Side-chain swaps in a minibinder for a bacteriophage minor capsid protein

The target was a bacteriophage minor capsid protein from Weissella bombi, possibly a single domain of it.

Target sequence: MTDKPSIALFPIPGGRTTVQYFNGTKEMDFAWQLMVQEESPQDTAAIMWAIYGALTDENLVLDSTDDSFEFNYMTPNQPELEGEKNNMTVWSLSGTANLTI

Starting binder sequence: DSSSSSLAAALLELIEKSDGLEINFGGVTVEIDKDGRVKVVKRAPNDQFDFGEEDDDGDEYEFEFEVPLDEESVDNILLMALNYAFAQAKSQQ

Backbone model:
């Protein structure tokens, strides 16, 4: 039985409100972490760096499908190799997304 | 649009090379296989109510649909995952 490659995205501590407006809306940093695992170390690294490239694109736009937020900008850190688990290579990438809510 | 195309293309290649790809976000697992079948499993943590007894707790909402394996479909799934993750920031009020 072969484990599937997987991508996980989840929130982490470190988010905070950065601006509060009189009309009740606010800007906040949403802290997140993304992890990628795959059997091939080269493929795992390649996927993670492709994700980083997409997230650092200055034209990045993430439209909210239900208008629950407005995406302003993304501040990702550089990807880091976490190690290997169960014959899988794991890389992680953390950062913040600035949202207006 | 070139960055999202590059990522979607890498994910499509990975799906074809493996028996699929699993994306996990916020208690939701999305599995995409190489035939374009998408299975979404949403886990309610503990089903929010315990009436002193067993329910078949650990219930998962799961549903399946098919999409063409192209960059647009992969982009749509990635956007759904990001939207779900960012919506959790709102629940922190």
């Amino acid at each position: 039985m072969t484990d599937k490659p997987s991508i996980a995205l989840f929130p982490i501590p470190g988010g905070r409100t950065t601006v509060q407006y009189f009309n009740g809306t606010k800007e906040m940093d949403f802290a997140w972490q993304l992890m990628v695992q795959e059997e091939s170390p080269q493929d795992t690294a390649a996927i993670m760096w492709a994700i980083y490239g997409a997230l650092t694109d200055e034209n990045l736009v993430l439209d909210s499908t239900d208008d629950s937020f407005e995406f302003n900008y993304m501040t990702p850190n550089q990807p880091e190799l976490e190690g290997e688990k169960n014959n899988m290579t794991v890389w992680s990438l953390s950062g913040t997304a600035n949202l207006t809510i | 649009d070139s960055s999202s195309s590059s990522l979607a293309a890498a994910l499509l290649e990975l799906i074809e090379k493996s028996d699929g790809l699993e994306i996990n976000f916020g208690g939701v697992t999305v599995e995409i296989d190489k035939d374009g079948r998408v299975k979404v499993v949403k886990r309610a943590p503990n089903d929010q109510f315990d009436f002193g007894e067993e329910d078949d707790d650990g219930d998962e909402y799961e549903f399946e649909f098919e999409v063409p394996l192209d960059e647009e479909s992969v982009d749509n799934i990635l956007l759904m995952a990001l939207n779900y993750a960012f919506a959790q920031a709102k629940s922190q009020q």

No binding was measured, and every structure and outcome here is a computed prediction.

Round 1. For this binder, methionine in place of Leu82, on its second helix, was predicted to be binding-neutral. Leucine had rested against target Leu62, and the more flexible methionine also reached target Leu9 and Leu55. Binder Asn83, however, lost its packing against target Ser64 and Thr65, perhaps offsetting the gain. The starting design remained the incumbent.

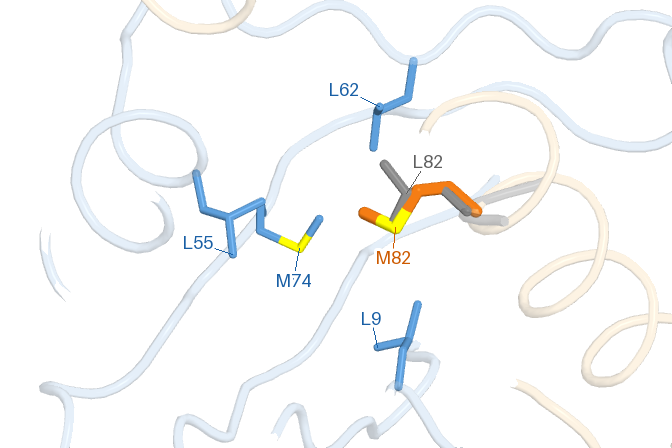
Methionine in place of binder Leu82 near target Leu9, Leu55, Leu62 and Met74, with the old side chain gray, the new one orange and target residues blue. Only one of the repeated predictions is pictured each time, with dashes for its possible hydrogen bonds; the discussion ignores those that don't recur across predictions.

Round 2. When isoleucine in place of Leu21, lysine in place of Phe25 and glycine in place of Leu79 were modeled together, the complex was greatly destabilized. On the binder's first strand, Leu21 had covered target Pro5, Ser6 and Ile7, and Phe25 had met target Leu9. Binder Leu79 had only grazed target Leu62. No reliable placement emerged. A charge beside Leu9 or a helix-loosening glycine could have been responsible, and all the swaps were dropped.

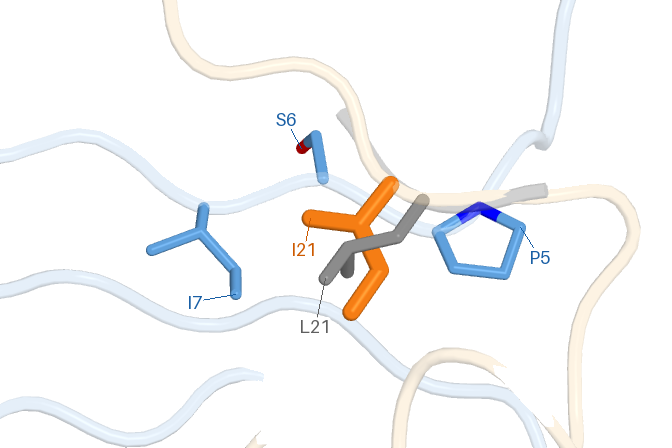
Isoleucine in place of binder Leu21, with target Pro5, Ser6 and Ile7.

Round 3. Our model suggested that histidine in place of Leu11, on the binder's first helix, severely hindered recognition of the target. Leucine had lain against target Ile7, whereas the variant could not be docked with confidence. A polar ring probably suited this greasy spot poorly. Leu11 stayed.

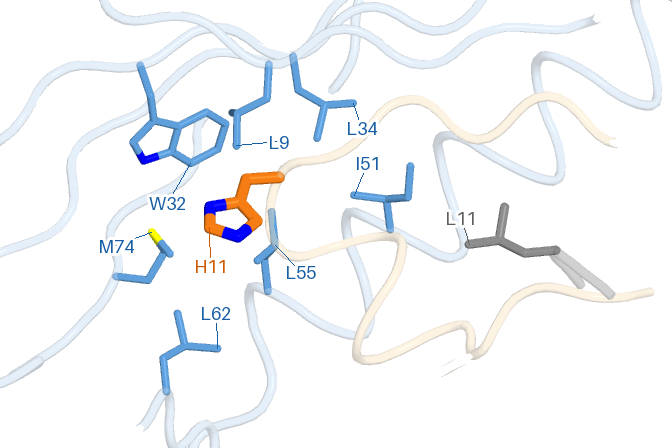
Histidine in place of binder Leu11, overlaid on the earlier design's pose, near target Leu9, Trp32, Leu34, Ile51 and Leu55.

Round 4. For the variant with phenylalanine in place of Leu7, serine in place of Asp19 and arginine in place of Lys90, the predicted strength of binding shrank. Binder Leu7 had fitted against Ala50, Ile51 and Ala54 on a target helix, Asp19 had brushed target Lys4, and Lys90 had leaned on target Ile101. The new arrangement was uncertain. Phenylalanine may have crowded the helix, but no swap was tested alone, and none was kept.

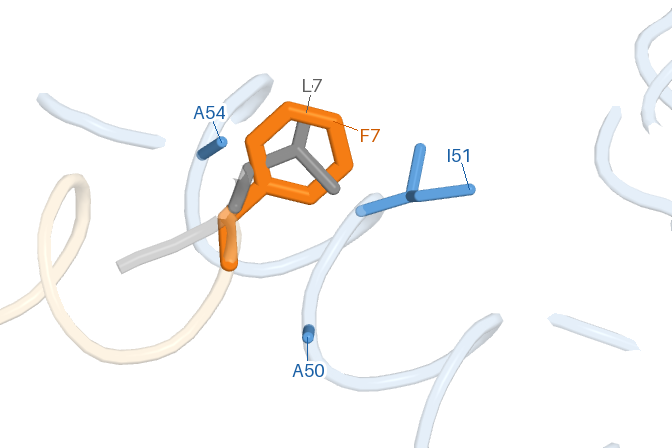
Phenylalanine in place of binder Leu7, with target Ala50, Ile51 and Ala54.

Round 5. For this binder, histidine in place of Phe25, leucine in place of Phe86 and valine in place of Ala87 were together predicted to hinder binding severely. Binder Phe86, on the second helix, had occupied a hydrophobic pocket formed by target Phe30, Leu62, Phe69, Ala97 and Leu99. Binder Phe25 had met target Leu9, and Ala87 had skimmed target Ser68. With no dependable pose, the loss of nonpolar aromatic surface was only a plausible cause. The incumbent stood.

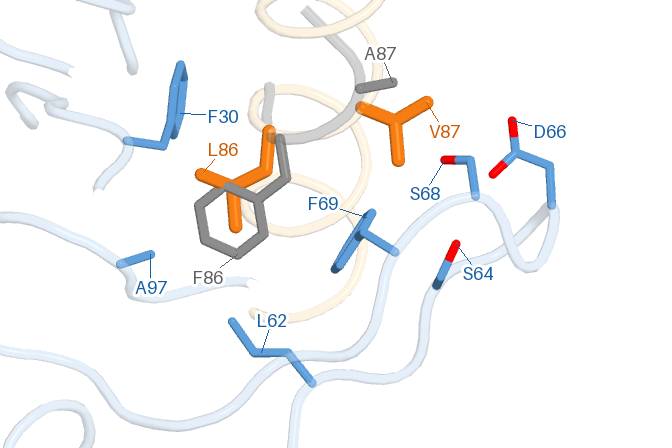
Leucine and valine in place of binder Phe86 and Ala87, near target Phe30, Leu62, Ser68, Phe69 and Ala97.

Round 6. When histidine in place of Asn83 was modeled, the complex was destabilized. Asparagine had hydrogen-bonded to the backbone of target Asp63 and Thr65 and touched target Ser64 and Phe69. The variant's position was unresolved, but a rigid, bulkier ring may have fitted badly against this target loop. The swap was discarded.

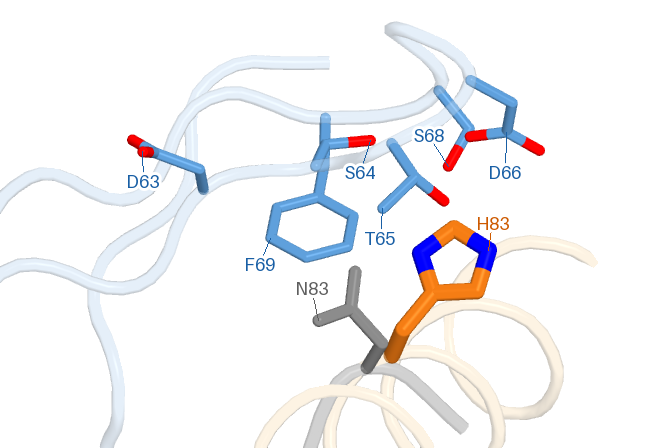
Histidine in place of binder Asn83, beside target Asp63, Ser64, Thr65 and Phe69.

Round 7. Our model suggested that arginine in place of Phe86 greatly hindered recognition of the target. The ring's contacts with target Phe30, Phe69 and their neighbors gave way to no credible pose. Burying a charge in that hydrophobic pocket was probably costly, and phenylalanine stayed.

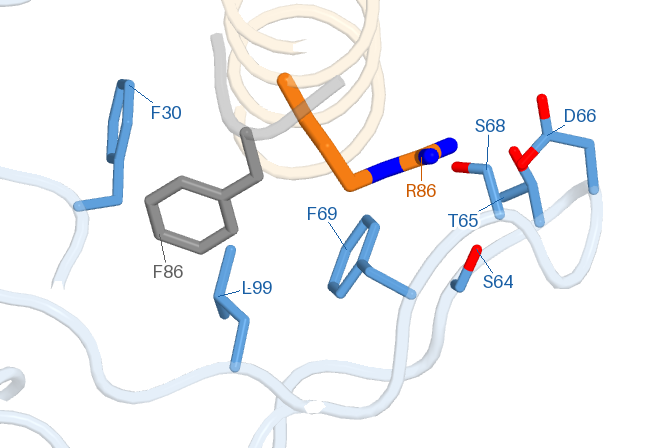
Arginine in place of binder Phe86, overlaid on the earlier design's pose, near target Phe30, Asp66, Phe69 and Leu99.

Round 8. For the variant with alanine in place of Phe86, the computed strength of binding fell, though less than with arginine. Again the binder found no settled position. A methyl group would leave the target pocket largely empty, suggesting that filling it mattered as well as avoiding charge. The incumbent was unchanged.

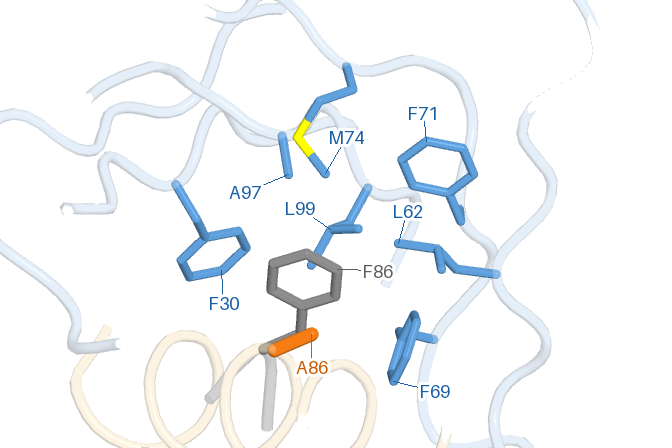
Alanine in place of binder Phe86, among target Phe30, Leu62, Phe69, Phe71, Met74, Ala97 and Leu99.

Round 9. For this binder, isoleucine in place of Asn24 was predicted to help binding. Both residues paired through their backbone with target Ile7 and Leu9 and lay against target Ala8. Isoleucine favors strands, so it may have steadied this pairing. Elsewhere, binder Glu22 and Gln93 gained hydrogen bonds to target Ser6 and Thr17, respectively, and Phe86 reached target Phe71. Binder Ser3 lost its hydrogen bond to target Asp57, and Phe25 left target Leu9. The variant became the incumbent.

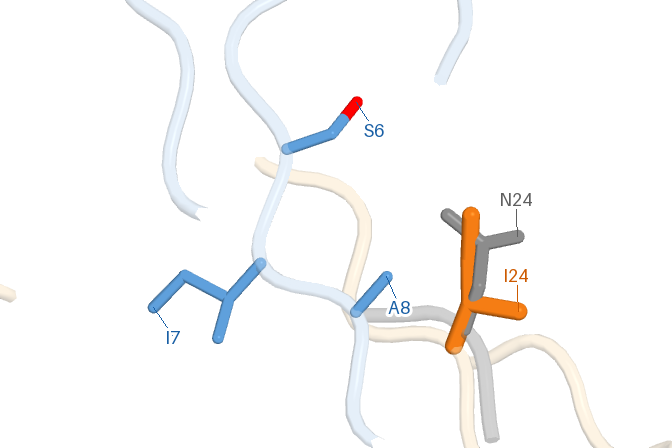
Isoleucine in place of binder Asn24, with target Ser6, Ile7 and Ala8.

Round 10. When proline in place of Ser3 was modeled, the stability of the complex was essentially unaffected. At the start of the binder's first helix, serine had only brushed target Ala54 and Asp57, and proline just brushed Ala54. Binder Glu31 lost a salt bridge to target Lys4. There was apparently little at stake at position 3, and the swap was not retained.

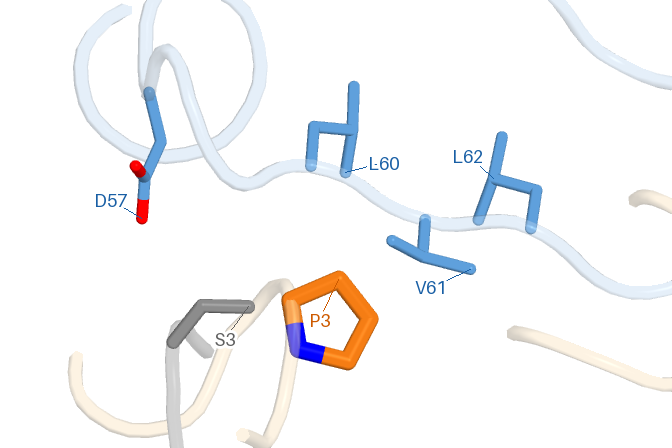
Proline in place of binder Ser3, near target Asp57, Leu60, Val61 and Leu62.

Round 11. Our model suggested that lysine in place of Leu79 enhanced recognition of the target. On the binder's second helix, leucine had scarcely reached target Leu62, while lysine settled against it. Its long hydrocarbon stem may have supplied the packing while the charge stayed in water. Lys79 joined the incumbent.

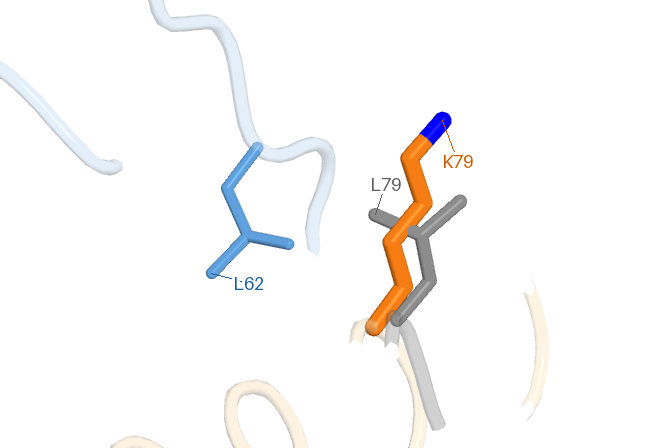
Lysine in place of binder Leu79, beside target Leu62.

Round 12. For the variant with proline in place of Ser3, glutamine in place of Glu22 and phenylalanine in place of Leu78, the predicted strength of binding grew. Binder Leu78 had made no lasting contact, but phenylalanine reached target Leu34 and Ile51. Binder Gln22 kept the backbone pairing with target Pro5 and Ile7, while its side-chain hydrogen bond moved from target Ser6 to Thr2. Binder Pro3 now rested on target Asp57. Proline alone had been neutral earlier, hinting that the other swaps mattered more. All were carried forward.

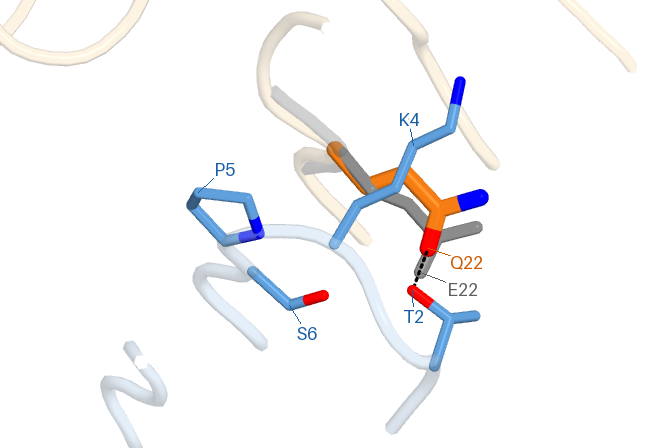
Glutamine in place of binder Glu22, with target Thr2, Lys4, Pro5 and Ser6.

Round 13. For this binder, glutamate in place of Phe86 was predicted to hinder binding sharply. Glutamate still touched target Met74, Ala97 and Leu99, but lost Phe30, Leu62, Phe69 and Phe71. Binder Lys90 picked up target Phe30 and Phe69 without rescuing the design. The pocket seemed to reject either sign of charge, and Phe86 remained.

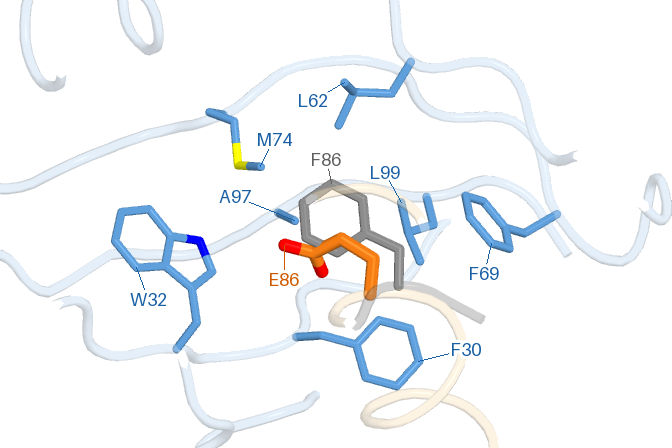
Glutamate in place of binder Phe86, among target Phe30, Leu62, Phe69, Met74, Ala97 and Leu99.

Round 14. When threonine in place of Asn83 and alanine in place of Lys90 were modeled together, the complex was stabilized. Binder Thr83 gave up the hydrogen bonds to target Asp63 and Thr65, kept Phe69 and added Leu62. Binder Ala90 only grazed target Ile101, where lysine had packed, while Ala87 gained target Phe69. Smaller side chains may have let the helix sit more snugly, consistent with histidine's poor showing at position 83. Neither swap could be credited alone, and both entered the incumbent.

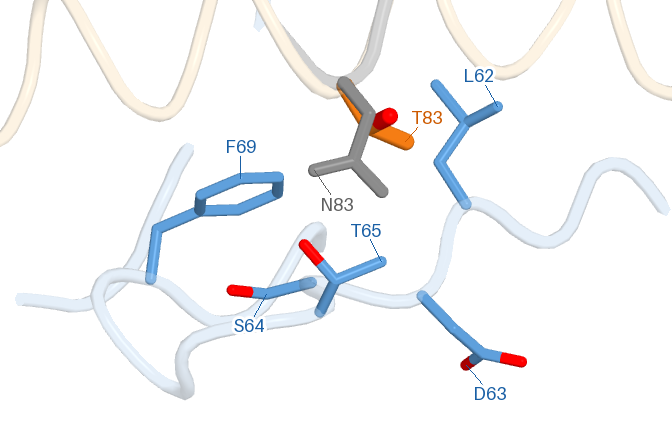
Threonine in place of binder Asn83, with target Leu62, Asp63, Ser64, Thr65 and Phe69.

Round 15. Our model suggested that tryptophan in place of both Phe78 and Phe86 severely hindered recognition of the target. Binder Trp78 traded target Leu34 and Ile51 for Ala54. Binder Trp86 stayed in the pocket and gained target Leu9, but lost Leu62 and Phe71. Either larger ring, or both, may have disturbed the fit. The phenylalanines were kept.

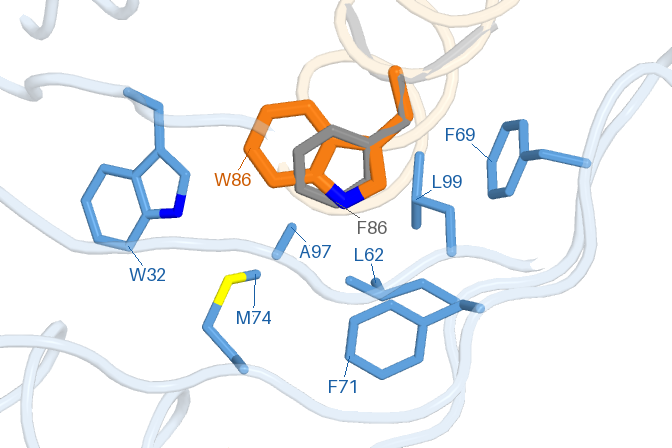
Tryptophan in place of binder Phe86, among target Trp32, Leu62, Phe69, Phe71, Met74, Ala97 and Leu99.

Round 16. For the variant with isoleucine in place of Ser6, leucine in place of Ile23 and tyrosine in place of Gly26, the computed strength of binding rose. Just past the binder's first strand, glycine had hardly met target Leu9. Tyrosine formed a backbone hydrogen bond with it and packed against target Pro11 and Phe30. Binder Leu23 made firmer contact with target Ile7, and Phe25 gained target Ile7 and Ala8, although Phe78 lost target Leu34. Binder position 6 made no steady contact before or after. The extended strand pairing was a plausible but unisolated cause, and all the swaps were adopted.

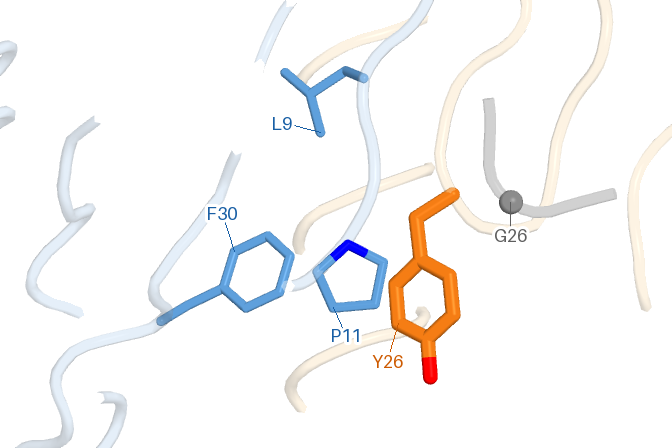
Tyrosine in place of binder Gly26, with target Leu9, Pro11 and Phe30.

The round 16 design was the best overall, with a confidently modeled interface and far better predicted binding than the start.

Final binder sequence: DSPSSILAAALLELIEKSDGLQLIFYGVTVEIDKDGRVKVVKRAPNDQFDFGEEDDDGDEYEFEFEVPLDEESVDNIFKMALTYAFAQAASQQ

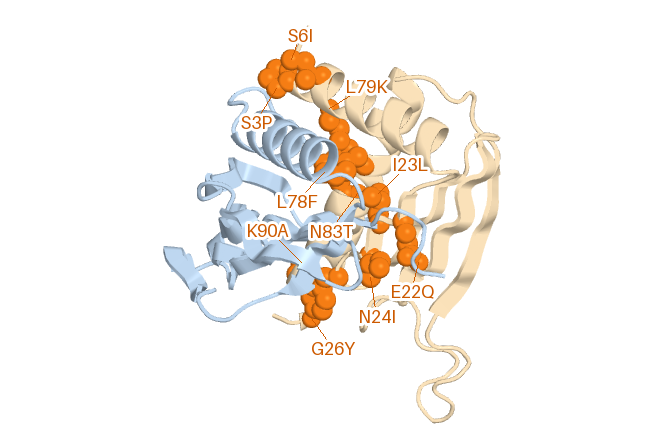
The final complex, with the target pale blue, the binder pale orange and side chains that differ from the start as orange spheres.

The predictions favored a binder that paired its backbone, at positions 22, 24 and 26, with the target stretch from Pro5 to Leu9. Nonpolar side chains suited this strand, with isoleucine at 24 helping on its own and tyrosine at 26 covering target Pro11 and Phe30. On the binder's first helix, leucines at 7, 11 and 14 met target Ile47, Ala50, Ile51 and Ala54, and Lys17 formed salt bridges with target Glu38 and Asp43. On the second, the predictions favored phenylalanine at 86 in the hydrophobic pocket, with Lys79, Leu82 and a compact Thr83 against target Leu62. They disfavored charge or alanine at 86, histidine at 11 or 83, and tryptophans at 78 and 86 together.